Fitting a minibinder to a Rhodobacterales sulfotransferase

A tryptophan lay in a loop near the C-terminus of the target, a sulfotransferase family protein from Rhodobacterales, just ahead of an extended strand. A 76-residue minibinder was modelled against this site. Every structure and effect described here was predicted, and none rests on measurement.

Target sequence: MSLRVINLGLPKTGTTTLARALKMAGFRVADHRVRAKQTDVARLHGEFVADLLYRGYFETGDPGAHFADFNALTELSLLRGGKSLWPQMDFALIDAIRRYHPKVLFLGSRRDSWDVSQSMLAWSDLGMDRLPASDIPGLPEGYGETTKERMQWIDGHYAHLTAMFSGDAAYLEFDVKNPGAQAAVGAHLGVDLPWWGRANANPNRGKLA

Starting binder: EIDYYKISVYNYPRKREYSVIAYLEDDEIKLIYDGKNLDVKNMFEDEIELIIELLEKEFDKEFEEEELKKIRKFFR

The binder's first strand paired with the target's backbone from Trp196 to Gly206. Its helix lay against the target's Thr16, Arg20 and that tryptophan, Trp195, and the following loop reached the target's Arg35. Each mutant was made from the best binder so far, the incumbent, and compared with it.

The first mutant was Ser8Asp/Val9Asn/Leu54Ala, and predicted binding worsened. No reliable complex emerged. Ser8 had paired with the backbone of target Asn200, Val9 had grazed target Arg198, and Leu54 had rested against target Thr16, Ala199 and Asn200. Alanine may have left a gap, while aspartate and asparagine generally suit strands poorly.

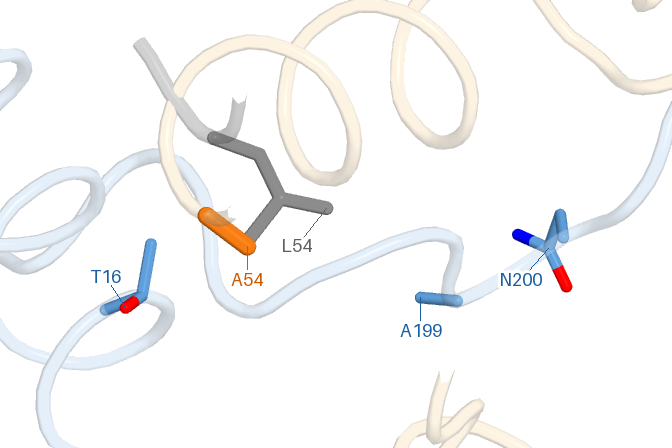
Leu54Ala beside target Thr16, Ala199 and Asn200, with the old side chain gray, the new one orange and target residues blue. Each close-up shows one of several predicted models, with close polar atoms joined by dashes; only those that persist from model to model count as bonds in the text.

Set against the incumbent, Lys6Arg/Leu50Gln/Glu58Gln was predicted to bind about equally well. Arg6 kept the backbone bond to target Asn202. Gln50 still met target Arg20 and Trp195 but lost Ala199, and Gln58 gave up the salt bridge to target Lys12. Neither lost contact appeared essential.

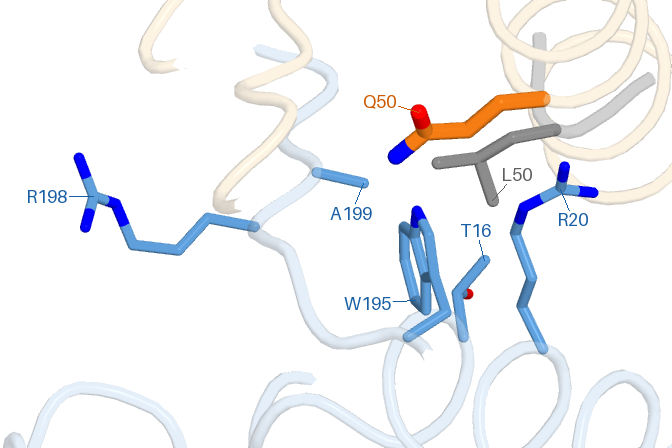
Leu50Gln with target Arg20, Trp195 and Ala199.

When the binder acquired Glu56Thr/Glu62Gln, the complex was expected to be less stable. In the helix, Thr56 merely leaned on target Arg35, where glutamate had hydrogen-bonded to it and formed a salt bridge with Lys37. In the loop, Gln62 lost the bonds to the backbone of target Ala36 and Lys37. Removing acids from this basic patch was a plausible cause.

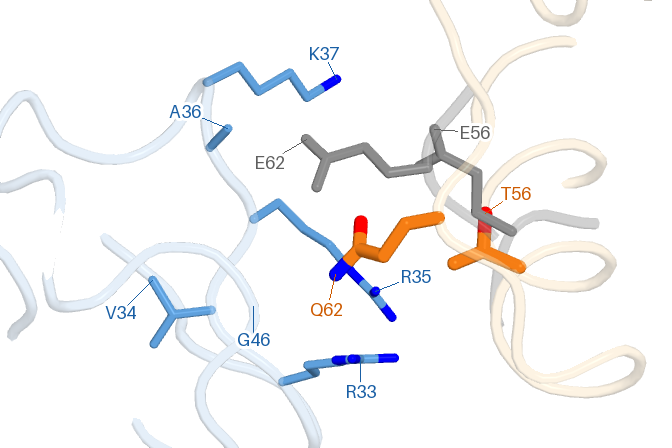
Glu56Thr/Glu62Gln near target Arg35, Ala36 and Lys37.

Tyr5Glu/Glu62Leu counted as a loss for predicted binding. The mutant could not be placed with confidence. Tyr5, in the first strand, had covered target Leu126, Ala201, Asn202 and Pro203, a largely nonpolar surface ill suited to a carboxylate. Leucine at 62 could not have supplied glutamate's hydrogen bonds, so either edit might have been responsible.

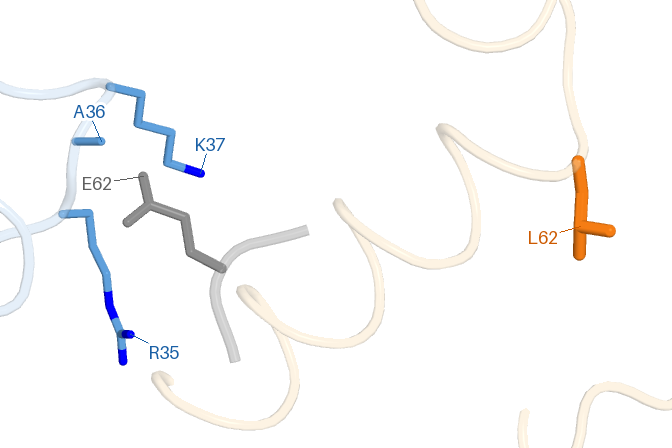
Glu62Leu, laid onto the earlier pose, with target Arg35, Ala36 and Lys37.

Next came Lys6Ile/Glu49His, and predicted binding held. Ile6 preserved the backbone bond to target Asn202 and added contact with Asn204, while helix position 49 only brushed target Arg20 with either side chain. Strand pairing uses main-chain atoms, which probably explained the tolerance at position 6.

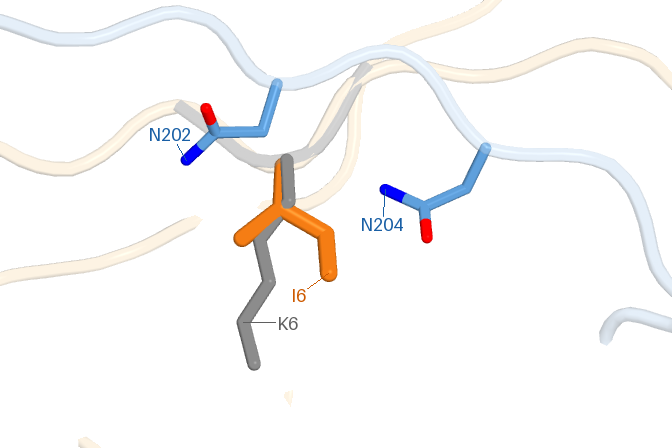
Lys6Ile beside target Asn202 and Asn204.

Compared with the incumbent, Tyr23Pro/Leu50Glu/Glu58Trp was predicted to bind more weakly. Its placement was uncertain. Tyr23 had met target Leu208 from the binder's second strand, which proline could have distorted. Glu50 would have put a charge against target Trp195, and Trp58 a bulky ring where an acid had paired with target Lys12.

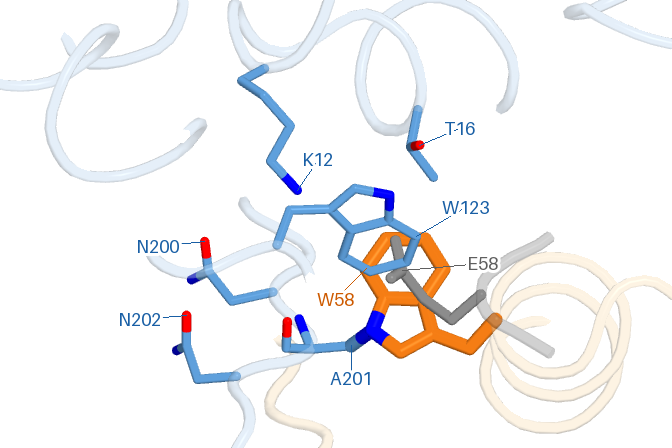
Glu58Trp with target Lys12, Thr16 and Ala201.

With Ile2Tyr/Lys6Asn/Ser8Met, the modelled complex was about as stable as before. The edited strand residues kept their backbone bonds to target Gly206, Asn202 and Asn200, respectively. Tyr2 lay on target Leu208 as isoleucine had, and Asn6 added a hydrogen bond to target Asn204 without evident benefit.

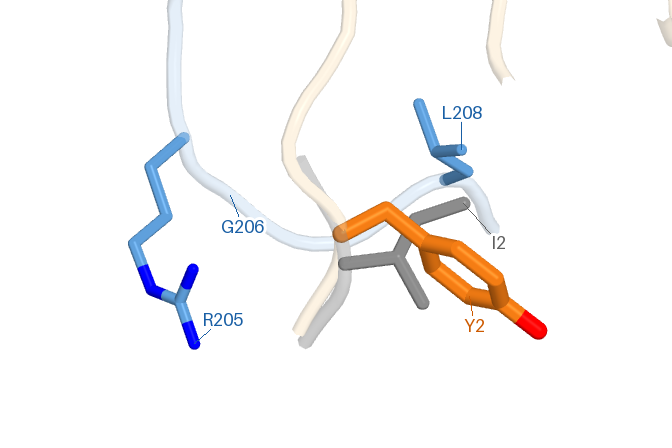
Ile2Tyr beside target Arg205, Gly206 and Leu208.

Ile7Gln/Glu62Lys amounted to a large loss in predicted binding. The model found no dependable arrangement. Ile7 had offered a nonpolar, strand-favoring side chain to target Ala201, and glutamine was a poor imitation. Lys62 would have brought positive charge toward target Arg35 and Lys37. The two effects could not be separated.

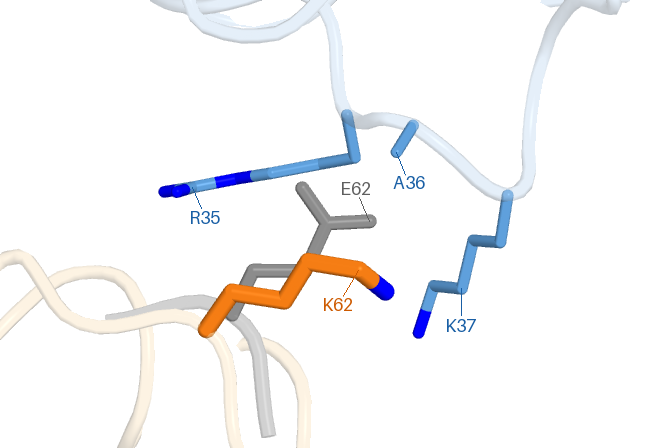
Glu62Lys, laid onto the earlier pose, near target Arg35, Ala36 and Lys37.

For Lys6Asn/Leu50Phe, predicted binding improved greatly. Asn6 simply maintained the backbone bond to target Asn202. Phe50 kept leucine's contacts with target Arg20, Trp195 and Ala199 and extended to Thr16 and Thr17; elsewhere, binder Tyr12 gained a hydrogen bond to target Arg198. The broad ring probably filled the space between the target's helix and strand more completely. Asn6 had already appeared in a neutral mutant, which pointed toward Phe50 without isolating it. This mutant became the incumbent.

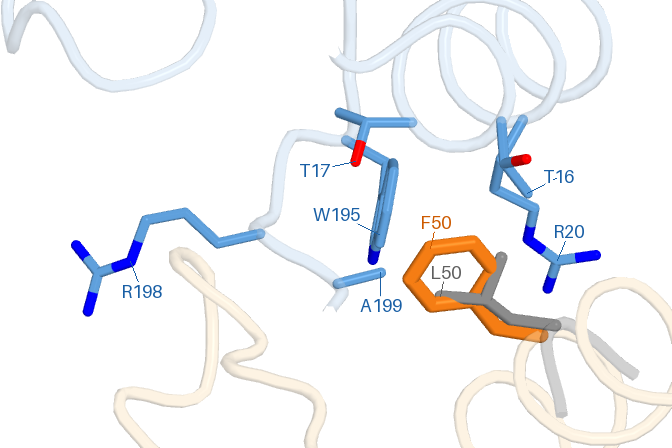
Leu50Phe among target Thr16, Thr17, Arg20, Trp195 and Ala199.

Beside this incumbent, Ile2Phe/Asp3Glu/Asn11Leu was predicted to bind far more weakly. Phe2 retained the contacts with target Gly206 and Leu208, Glu3 kept the salt bridge to target Arg205, and Leu11 pressed on target Trp195, which asparagine had only skimmed. Binder Tyr12 lost its bond to target Arg198, and binder Pro13 left Trp195. That loop may have shifted, but the contacts did not explain so large a decline.

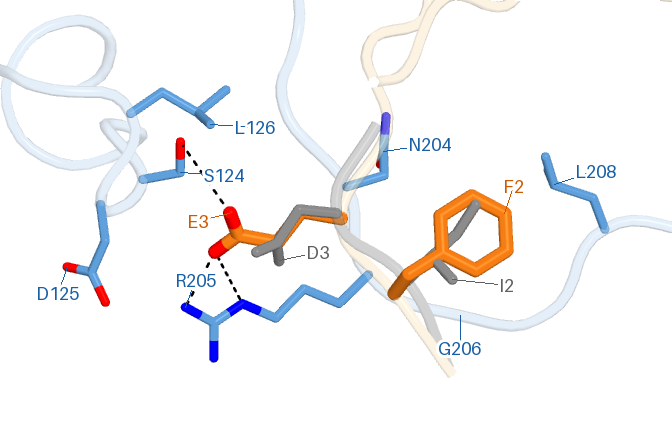
Ile2Phe/Asp3Glu with target Arg205, Gly206 and Leu208.

Once the binder carried Glu1Lys/Tyr23Phe/Lys61Tyr, the complex was computed to be less stable. Phe23 still met target Leu208, and Tyr61 kept a backbone bond to target Arg35. The clearest change was at the N-terminus, where Lys1 lost the salt bridge to target Arg205 and may have been repelled by it.

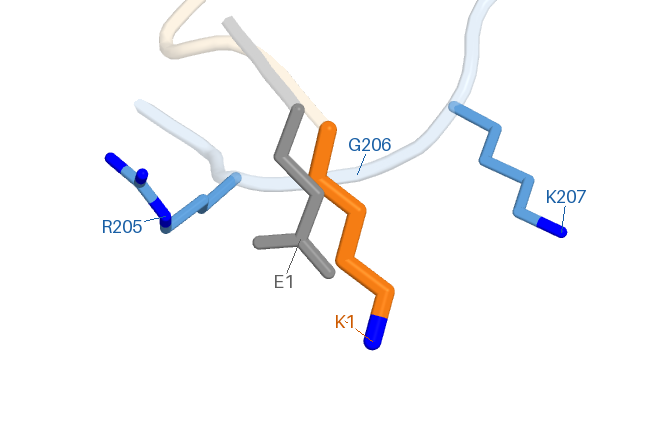
Glu1Lys near target Arg205, Gly206 and Lys207.

Asp3Leu/Ser8Thr/Glu53Asp represented a gain in predicted binding. Leu3 surrendered the salt bridge to target Arg205, while Thr8, a good strand former, kept the backbone bond to target Asn200. In the helix, Glu53 had paired with target Arg20 alone, whereas Asp53 also engaged Lys23 and Arg35. The shorter acid may have sat better among these charges, although no edit was tested singly. All three were carried forward.

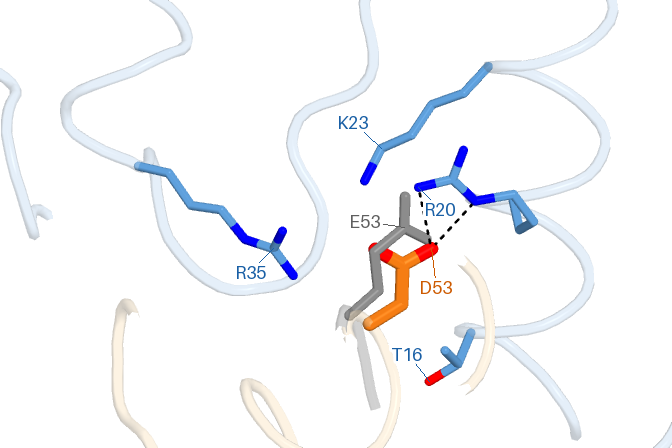
Glu53Asp with target Arg20, Lys23 and Arg35.

In the case of Asp53Gly/Asp60Asn/Glu62Gly, predicted binding worsened. Gly53 lost the salt bridges just described, and Asn60 lost those to target Arg33 and Arg80, though it still touched Arg80. Gly62 no longer held target Ala36 and Lys37. A new salt bridge from binder Glu65 to target Lys37 apparently did not compensate for the missing acids.

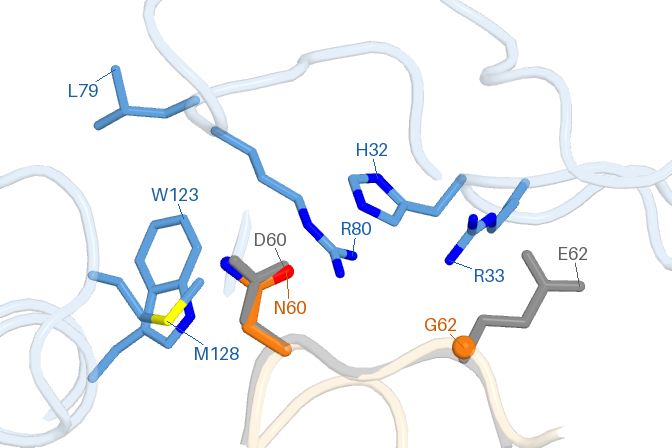
Asp60Asn/Glu62Gly near target Arg33 and Arg80, with the old binder laid onto the new pose.

Relative to the incumbent, Phe50Ile/Leu54Asp/Glu56Pro was expected to bind much more weakly. No convincing complex was obtained. Isoleucine lacked the ring that had spanned target Thr16 to Trp195, and Asp54 would have set a charge against target Ala199. Proline removed a salt bridge to target Arg35 and could have kinked the binder's helix.

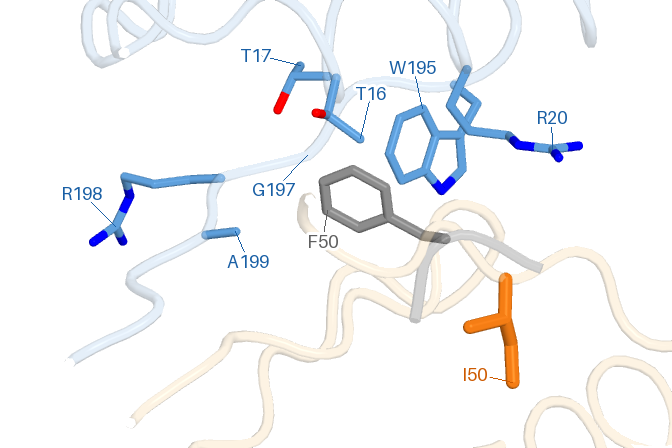
Phe50Ile, laid onto the earlier pose, among target Thr16, Arg20, Trp195 and Ala199.

Given Val9Ile/Pro13Asn/Leu54Val, the modelled complex became more stable. Ile9 settled against target Ala199, which valine had scarcely reached, while Val54 drew back from target Thr16 and Ala199. Asn13 kept proline's contact with target Trp195 and added hydrogen bonds, which proline cannot donate, to the backbone of Pro194 and Trp196. These gains may have outweighed the looser contact at position 54, and all three edits were kept.

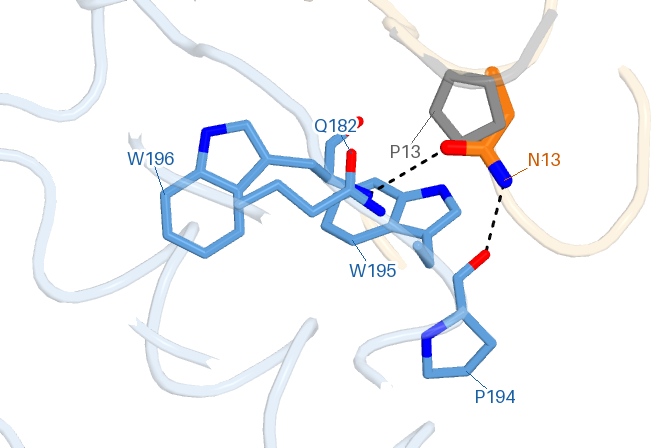
Pro13Asn with target Pro194, Trp195 and Trp196.

That mutant was the best overall. It had a confidently modelled interface and was predicted to bind far better than the starting design, from which it differed by Asp3Leu/Lys6Asn/Ser8Thr/Val9Ile/Pro13Asn/Leu50Phe/Glu53Asp/Leu54Val.

Final binder: EILYYNITIYNYNRKREYSVIAYLEDDEIKLIYDGKNLDVKNMFEDEIEFIIDVLEKEFDKEFEEEELKKIRKFFR

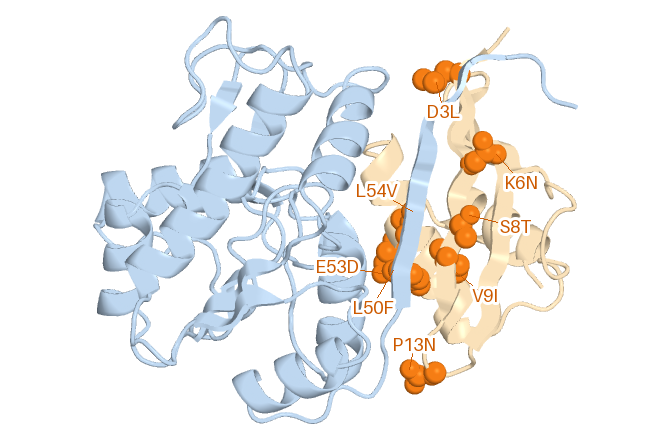
The final complex, with the target pale blue, the binder pale orange and side chains that differ from the start shown as orange spheres.

For this target, the predictions favored a binder strand paired along target residues 196 to 206. Binder positions 2, 6 and 8 accepted varied side chains, while the best design had tyrosine at 5, isoleucine at 7 and 9, and asparagine at 13 to bond with the backbone around target Trp195. In the binder's helix, they favored phenylalanine at 50 against that tryptophan, and leucine or valine at 54. Acids at binder positions 53, 56, 60 and 62 suited the target's basic patches, and binder Lys57, never edited, paired with target Asp31 and Glu75.

The predictions disfavored mutants that stripped those acids, placed lysine at binder position 1 or 62, put charge on the packing positions 5, 50 or 54, or introduced proline into a strand or helix. Because edits always came in groups, each single-position preference remained an inference.